The binder covers a largely hydrophobic surface of interleukin-1, made up of several β-strands, the loops at their edges and a short helical stretch at the N-terminus of the target chain. It is a 65-residue minibinder with four helices.

Target sequence: SYLTVTVTIMPCKYPESLEKGKGVPIYLGIKQPEMCLYCEDIGGKPTLQLKNQKILDLYNHAEPVKPFLFYHETTGRTSTFESVAFPGWFIASSETNQPIFLTSELGNVYNTAFQLDFKV

Starting binder: ETLLEYLVRDKGLDEVEFESAMERASEKERIQFYYIILAIYIALIPGNKEAFQRNLEMLKKKARQ

This is the structural model for those sequences.
């Protein structure tokens, strides 16, 4: 059943090697099927991609896997997700054909209300 | 409860339509579903009800195709 598609977040275990004061570095993706959001320079522009990648493998990696990391910062009930690999670029949503993307235009703030639960 | 189970239970996502659409979908089409699902998740925090509703309607519309 495709209703078992599950969104997942895992914190990076080694935040001390990353920039302080920018929130919690996290990996973000879909647990089933095993895919993760990551950031890649395409044509000179930081671009959000969805890659076949087990989030647990990123979590267990010996070093932070920066293209897959986002600083998750919460201000009140507002959350932002800044690319670790591309400082100044944030996950954003608009009315275009792509529901989420990266932007350097800081007028958009994105939130998450649902904690990922641990349903298998 | 997964996000999708919640959307079926409380937000009007048609389970049969969604399951059928996902089964018929190409790999590229499934990826678009995953982007929409992630966008719904990210938009759920207060201050972005419009983004939540927009992406929920996009999911429903895509499932009806």
């Amino acid at each position: 059943s495709y209703l078992t598609v599950t969104v997942t977040i895992m914190p990076c275990k080694y935040p001390e090697s990353l920039e302080k004061g920018k929130g919690v570095p996290i990996y973000l993706g879909i647990k089933q099927p095993e895919m993760c959001l990551y950031c890649e320079d395409i044509g000179g522009k930081p671009t959000l991609q969805l890659k076949n990648q087990k989030i647990l493998d990123l979590y267990n990696h010996a070093e932070p896997v920066k293209p897959f990391l986002f600083y998750h910062e919460t201000t009140g009930r507002t959350s932002t997700f800044e690319s670790v690999a591309f400082p100044g670029w944030f996950i954003a949503s608009s009315e275009t054909n792509q529901p989420i993307f990266l932007t350097s235009e800081l007028g958009n703030v994105y939130n998450t209300a649902f904690q990922l639960d641990f349903k298998v | 409860e997964t996000l999708l189970e919640y959307l079926v239970r409380d937000k009007g996502l048609d389970e049969v339509e969604f399951e059928s659409a996902m089964e018929r979908a190409s790999e590229k089409e499934r990826i678009q579903f995953y982007y929409i699902i992630l966008a719904i998740y990210i938009a759920l925090i207060p201050g972005n009800k419009e983004a939540f509703q927009r992406n929920l309607e996009m999911l429903k519309k895509k499932a009806r195709q």

All structures and outcomes here are computed predictions of the interface, and none is a laboratory measurement. Each candidate is made from the best design so far, called the template, and compared with it.

## Candidate 1: A39->G

With A39->G in helix 3, predicted binding is improved. The alanine rests against target P99, whereas the glycine only grazes target I100. Elsewhere, binder Y35 gains contact with target L37, and binder T2 with target T6. Glycine usually costs a helix some stability, but removing the methyl group may let this one settle better against the target. G39 is carried forward.

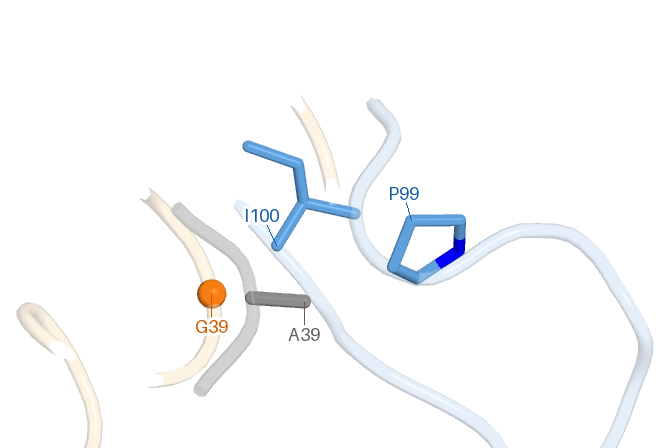
A39->G beside target P99 and I100, with the old side chain in gray, the new one in orange and target residues in blue. Each close-up shows one of several predicted models, with close polar atoms joined by dashes; a bond that most other predictions lack is treated as absent in the text.

## Candidate 2: M22->V

M22->V in helix 2 is predicted to impair binding severely. The methionine lies against target Y2, and with valine the binder cannot be placed reliably. A short, β-branched side chain probably fails to reach the aromatic ring, and it also suits a helix less well. The template keeps M22.

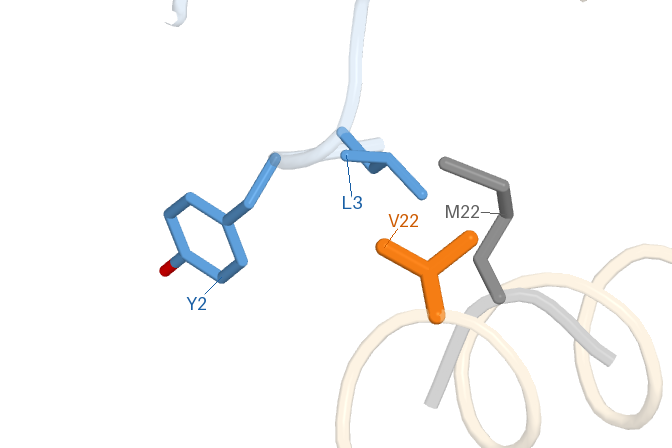
M22->V with target Y2 and L3.

## Candidate 3: Y34->M

The helix 3 replacement Y34->M ranks far worse. The tyrosine spans a nonpolar patch of target V5, I30, P33, M35 and L50, while the variant has no dependable binding mode. Methionine is hydrophobic too, so the patch seems to need something more, perhaps the breadth and rigidity of a ring. Y34 stays.

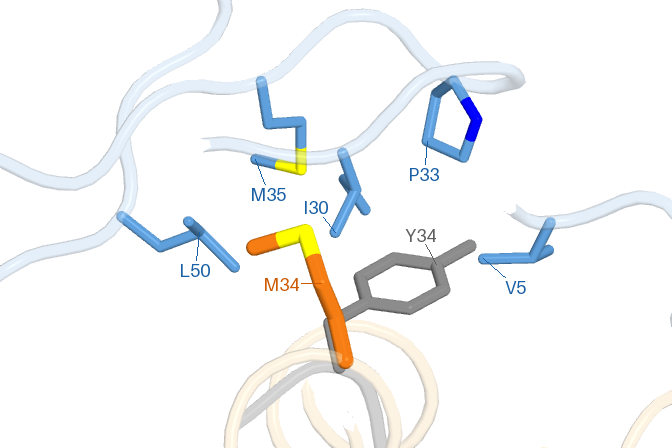
Y34->M laid onto the earlier design's pose, among target V5, I30, P33, M35 and L50.

## Candidate 4: P46->D

P46->D, at the end of helix 3, comes out ahead in the prediction. The proline contacts target S79, F114, Q115 and L116 and shares a backbone hydrogen bond with L116. Aspartate instead hydrogen-bonds to the backbone of target S79. Binder N55 gains contact with target P99, while binder I42 and N48 lose target F114 and binder Y35 loses target L37. The new hydrogen bond, or relief from a proline in the helix, may outweigh these losses. D46 enters the template.

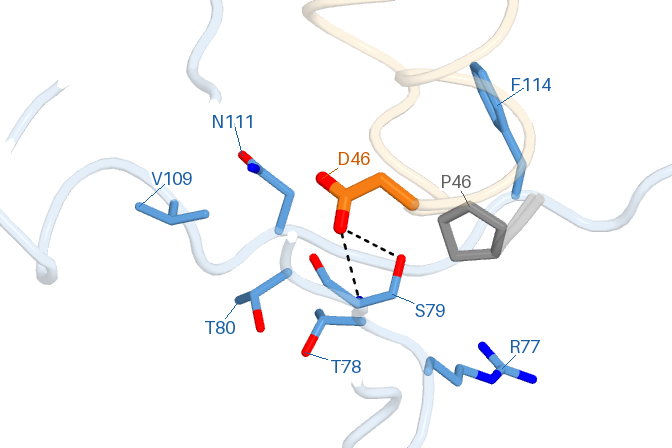
P46->D near target R77, S79 and F114.

## Candidate 5: G47->E

Predicted binding is unchanged by G47->E, in the loop after helix 3. Glycine brushes target R77 and F114, and glutamate only brushes R77, with no salt bridge despite the opposite charges. Binder Y34 loses contact with target L50 and binder D46 loses its hydrogen bond, at no evident cost. The template keeps G47.

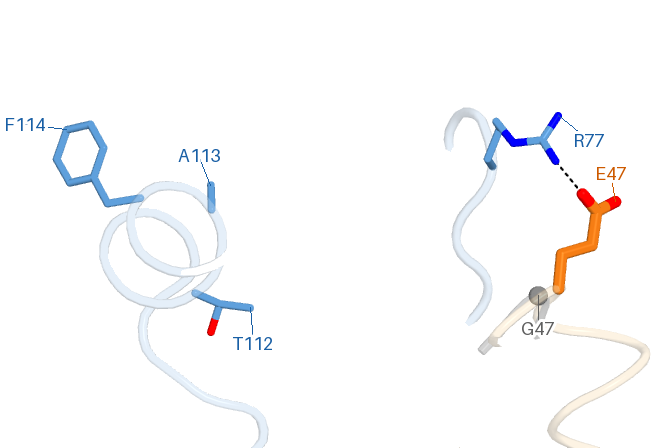
G47->E near target R77 and F114.

## Candidate 6: Y34->V and F52->M

Combining Y34->V in helix 3 with F52->M in helix 4 is expected to give a much weaker binder. No convincing complex emerges. Binder F52 has no consistent target contact, whereas valine could cover little of the patch under Y34. The lost tyrosine is the likelier cause, in line with candidate 3, although an effect of M52 on the fold cannot be excluded. Neither is kept.

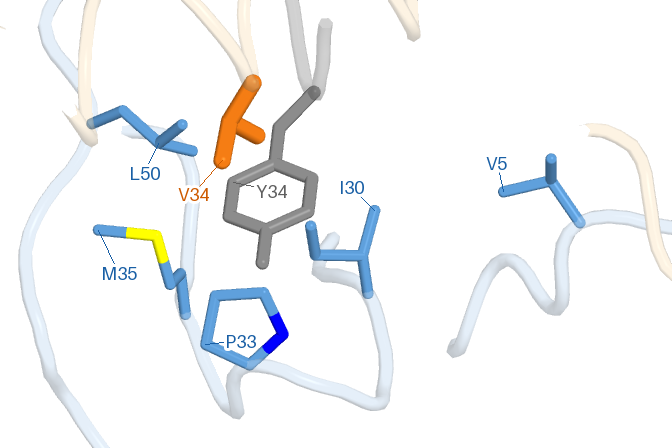
Y34->V with target V5, I30, P33, M35 and L50.

## Candidate 7: D46->L and M58->N

D46->L in helix 3 and M58->N in helix 4 together reduce predicted binding. Leucine gives up the hydrogen bond to target S79 and only skims S79 and F81. The methionine lies against target N97 and P99, whereas asparagine just reaches target T96. Either loss could account for the result, and both replacements are dropped.

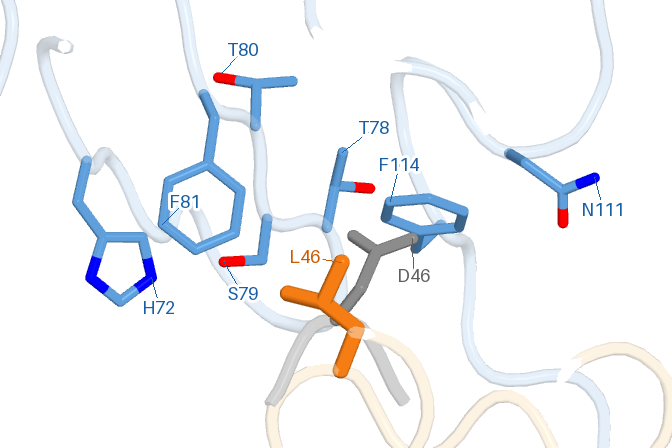
D46->L near target S79, F81 and F114.

## Candidate 8: I37->S

I37->S in helix 3 falls far behind in the prediction. The isoleucine has only marginal contact with target V5 and V7, yet the serine variant has no reliable placement. Interface contacts do not explain so large an effect, and the isoleucine may instead support the binder's own fold. I37 stays.

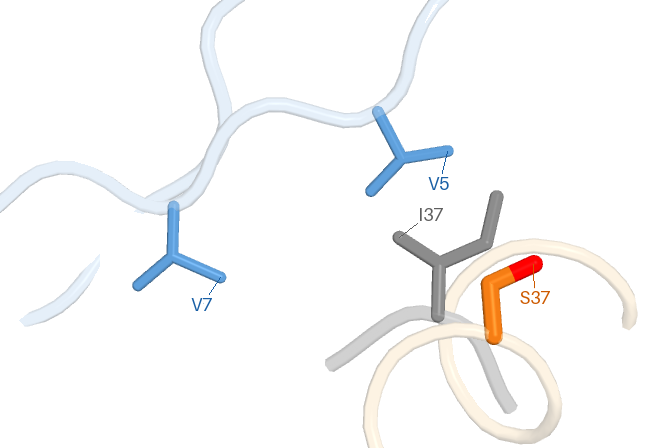
I37->S with target V5 and V7.

## Candidate 9: I42->L and D46->S

The candidate carrying I42->L and D46->S, both in helix 3, is expected to be a stronger binder. Leucine retains the contacts with target L28, F81 and I91 and exchanges target I100 for F114. Serine lacks the aspartate's hydrogen bond and sits lightly near target R77, S79, F81 and F114. Leucine's shape may fit this hydrophobic pocket better, but the two effects cannot be separated. Both join the template.

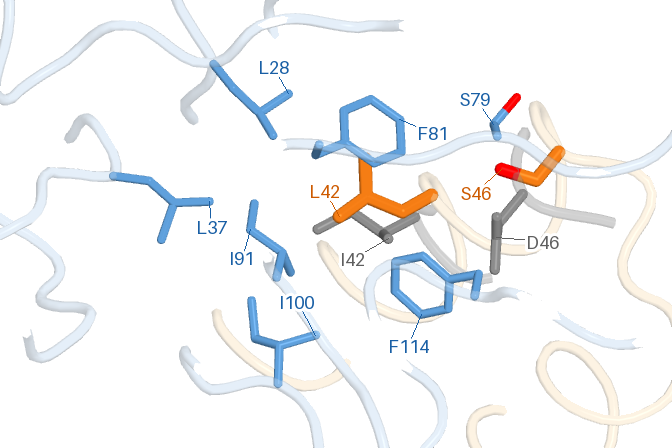
I42->L and D46->S with target L28, S79, F81, I91, I100 and F114.

## Candidate 10: E19->H and Y41->I

Predicted binding is greatly reduced by E19->H in helix 2 together with Y41->I in helix 3. In the template, the glutamate hydrogen-bonds to target S1 and to the backbone of target Y2 and L3, and the tyrosine leans on target V7. The variant finds no well-defined position on the target. Either replacement or both could be responsible, and neither is retained.

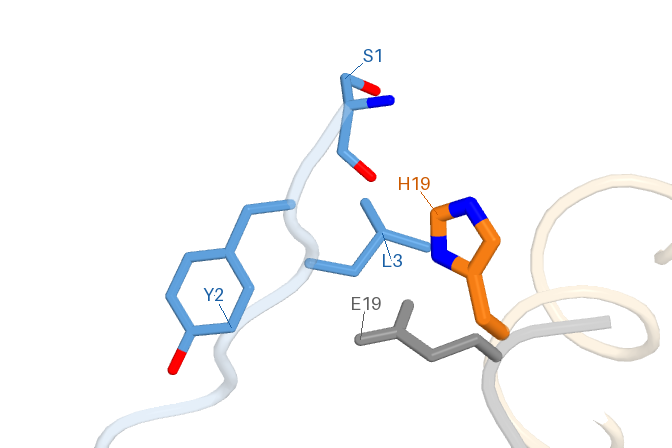
E19->H with target S1, Y2 and L3.

## Candidate 11: M22->G and A43->S

M22->G in helix 2, paired with A43->S in helix 3, ranks far worse. Glycine leaves only faint contact with target S1, Y2 and L3, where methionine rested against Y2. The alanine grazes target F114, while serine hydrogen-bonds to the backbone of target Q115. The whole binder shifts: its T2 and L4 let go of target L3, and its L4 and D14 meet target I9. Given candidate 2, losing the methionine is the more plausible cause. The template stands.

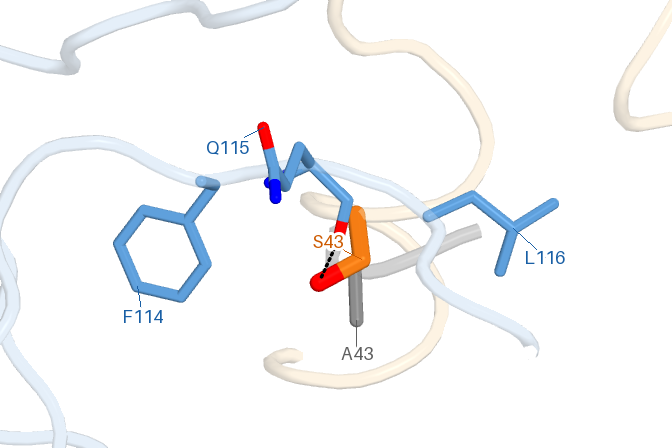
A43->S with target F114, Q115 and L116.

## Candidate 12: E19->F

E19->F in helix 2 is predicted to impair binding. Phenylalanine lies along target S1, Y2 and L3 but cannot make the glutamate's hydrogen bonds. Binder R30 also loses target Y2, and binder R54 its hydrogen bond to target S94, although binder M58 gains target E95. Exposed backbone amides at the start of the target's helix probably prefer a hydrogen-bond acceptor to a nonpolar ring. E19 stays.

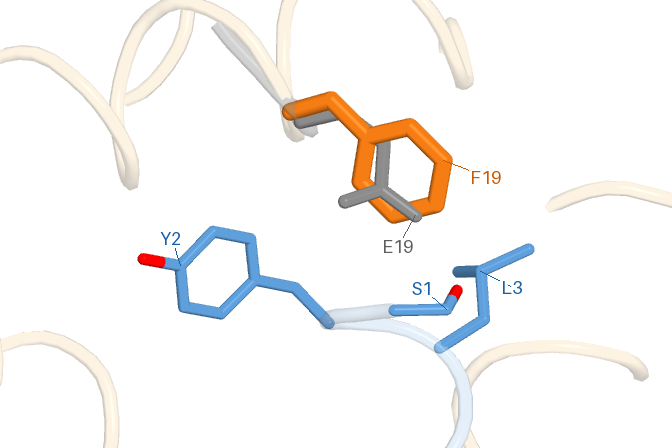
E19->F beside target S1, Y2 and L3.

## Candidate 13: E19->N

At the same position, E19->N ranks level with the template. Of the glutamate's interactions, asparagine preserves only the hydrogen bond to the backbone of target Y2. Set beside the phenylalanine result, this suggests that satisfying the backbone matters more than carrying a negative charge. The replacement is not carried forward.

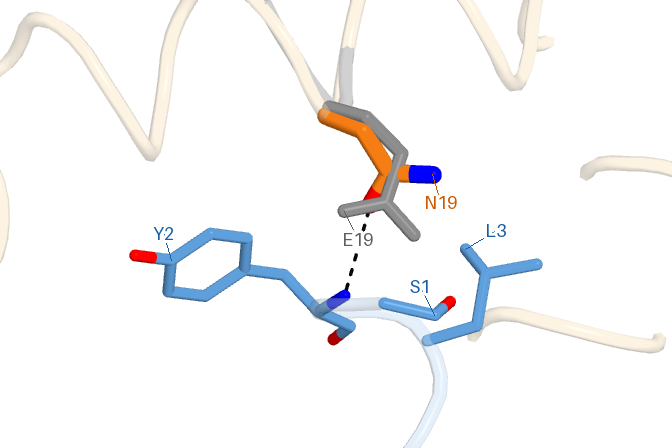
E19->N beside target S1, Y2 and L3.

## Candidate 14: L42->F

L42->F in helix 3 comes out behind in the prediction. The ring still meets target F81 and I91, but trades target L28 and F114 for L37 and I100. Binder L38 moves from target V7 to I100, binder R30 loses its packing against target Y2, and binder R54 loses its hydrogen bond to target S93. Phenylalanine may be too bulky to fit without displacing its neighbours. The template keeps L42.

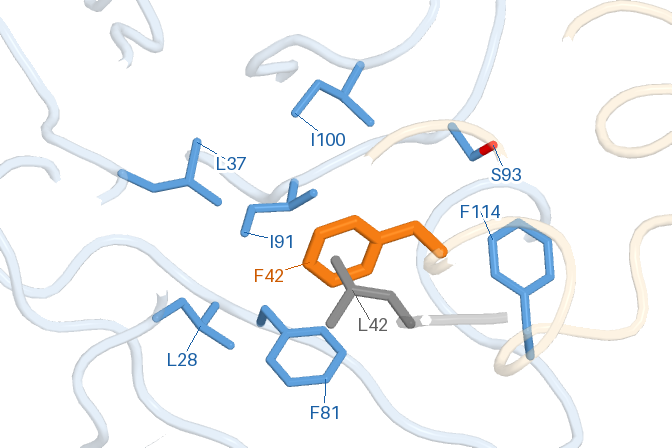
L42->F among target L28, L37, F81, I91, I100 and F114.

## Candidate 15: F18->D and L42->F

With F18->D in helix 2 and L42->F in helix 3, the design is expected to be a far weaker binder. It has no trustworthy binding mode. Since L42->F alone does less damage, the additional loss points to F18->D. That replacement puts a charge where a ring covered target Y2 and L3, which is probably costly against two hydrophobic side chains. Both are discarded.

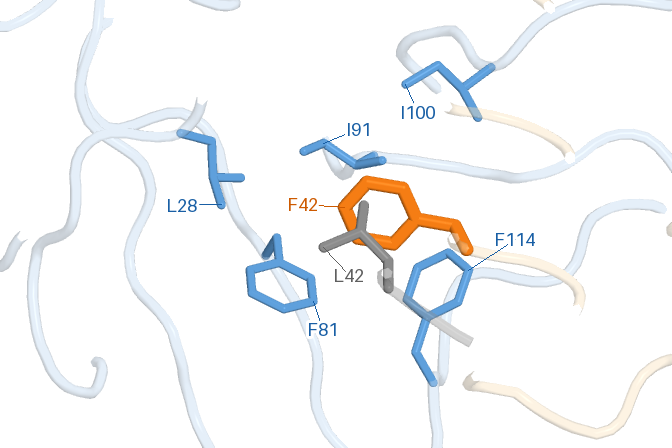
L42->F with target L28, F81, I91, I100 and F114.

## Candidate 16: I36->L

I36->L in helix 3 leaves predicted binding essentially unchanged. Both isomers rest against target P99, so this contact appears to tolerate either branching pattern. The template retains I36.

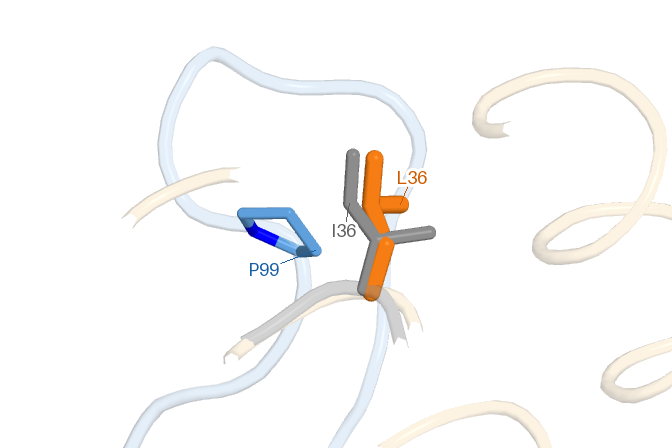
I36->L next to target P99.

## Candidate 17: Y35->S and I45->Y

The helix 3 pair Y35->S and I45->Y ranks worse. Binder Y35 contacts target Q49, L50 and I100 and hydrogen-bonds to the L50 backbone, whereas serine meets only target P99. The new Y45 keeps the isoleucine's contact with target F81 and adds target H72. Binder I31 and M58 gain target L50 and Q98 respectively, while binder R30 loses its packing against target Y2. Removing Y35 plausibly outweighs the gains, though neither replacement is tested alone. Neither is kept.

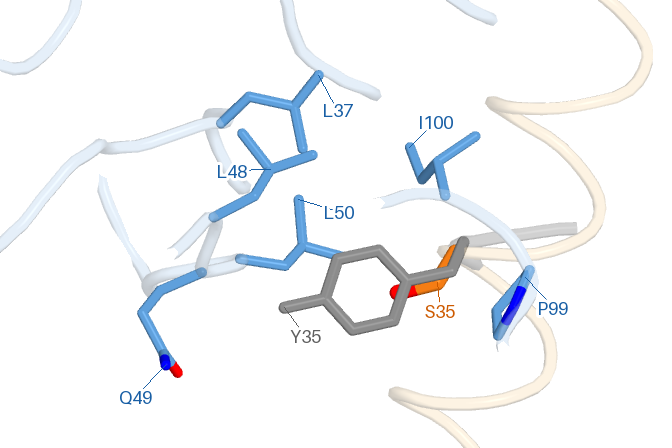
Y35->S with target Q49, L50, P99 and I100.

## Candidate 18: E19->N and R54->K

E19->N in helix 2 with R54->K in helix 4 ranks about the same as the template. Asparagine again holds only the backbone of target Y2. Lysine gives up the arginine's hydrogen bonds to target S93 and S94 but forms a salt bridge with target E95, and binder N55 picks up a hydrogen bond to S93. One set of polar contacts seems to substitute for the other. The template stays as it is.

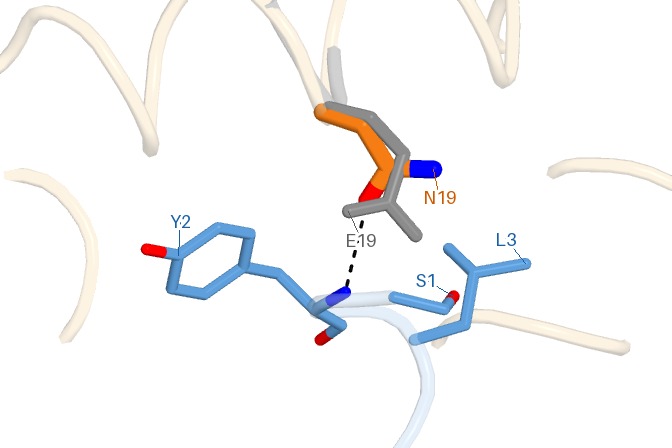
E19->N with target S1, Y2 and L3.

## Candidate 19: A43->S

On its own, A43->S in helix 3 makes no appreciable difference to predicted binding. Alanine grazes target F114, and serine is similarly loose against target F114 and F118. This supports M22->G as the main source of the large drop in candidate 11. A43 is retained.

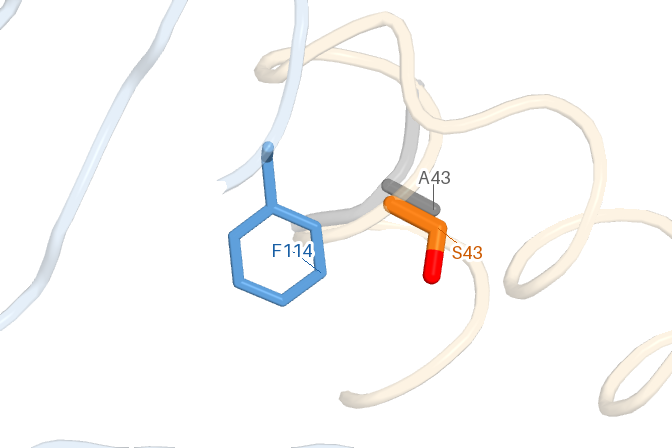
A43->S next to target F114.

## The resulting design

The best design is candidate 9, which carries A39->G, I42->L and P46->S, the last by way of aspartate. It ranks far better than the starting binder, and its interface is predicted with confidence.

Final binder: ETLLEYLVRDKGLDEVEFESAMERASEKERIQFYYIILGIYLALISGNKEAFQRNLEMLKKKARQ

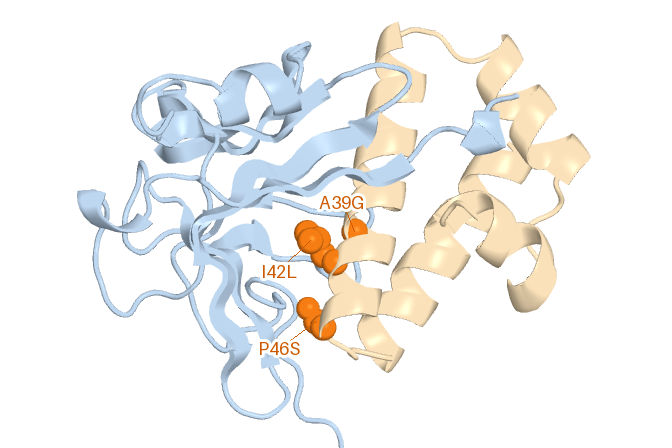
The whole final complex, with the target in pale blue, the binder in pale orange and side chains that differ from the start as orange spheres.

## What this target wants

The predictions favor a binder that holds both the target's N-terminus and its hydrophobic strands. At the N-terminus, they favor large nonpolar side chains, with binder F18 and M22 against target Y2 and F18 also against target L3. Binder position 19 does best with glutamate or asparagine, either of which can accept a hydrogen bond from the target backbone.

Along the strands, binder helix 3 carries the interface. Its favored residues are Y34 across the patch around target I30 and M35, probably Y35 at target L50, and a medium-sized aliphatic residue at 42 against target L28, F81 and I91. Binder I37 matters despite little direct contact, glycine ranks above alanine at 39, and the better designs have a small polar residue in place of proline at 46. Binder positions 36, 43, 47 and 54 tolerate the replacements tried.

The predictions argue against shortening binder M22, removing the ring of Y34, putting a charge at 18 or serine at 37, and placing phenylalanine at 19 or 42.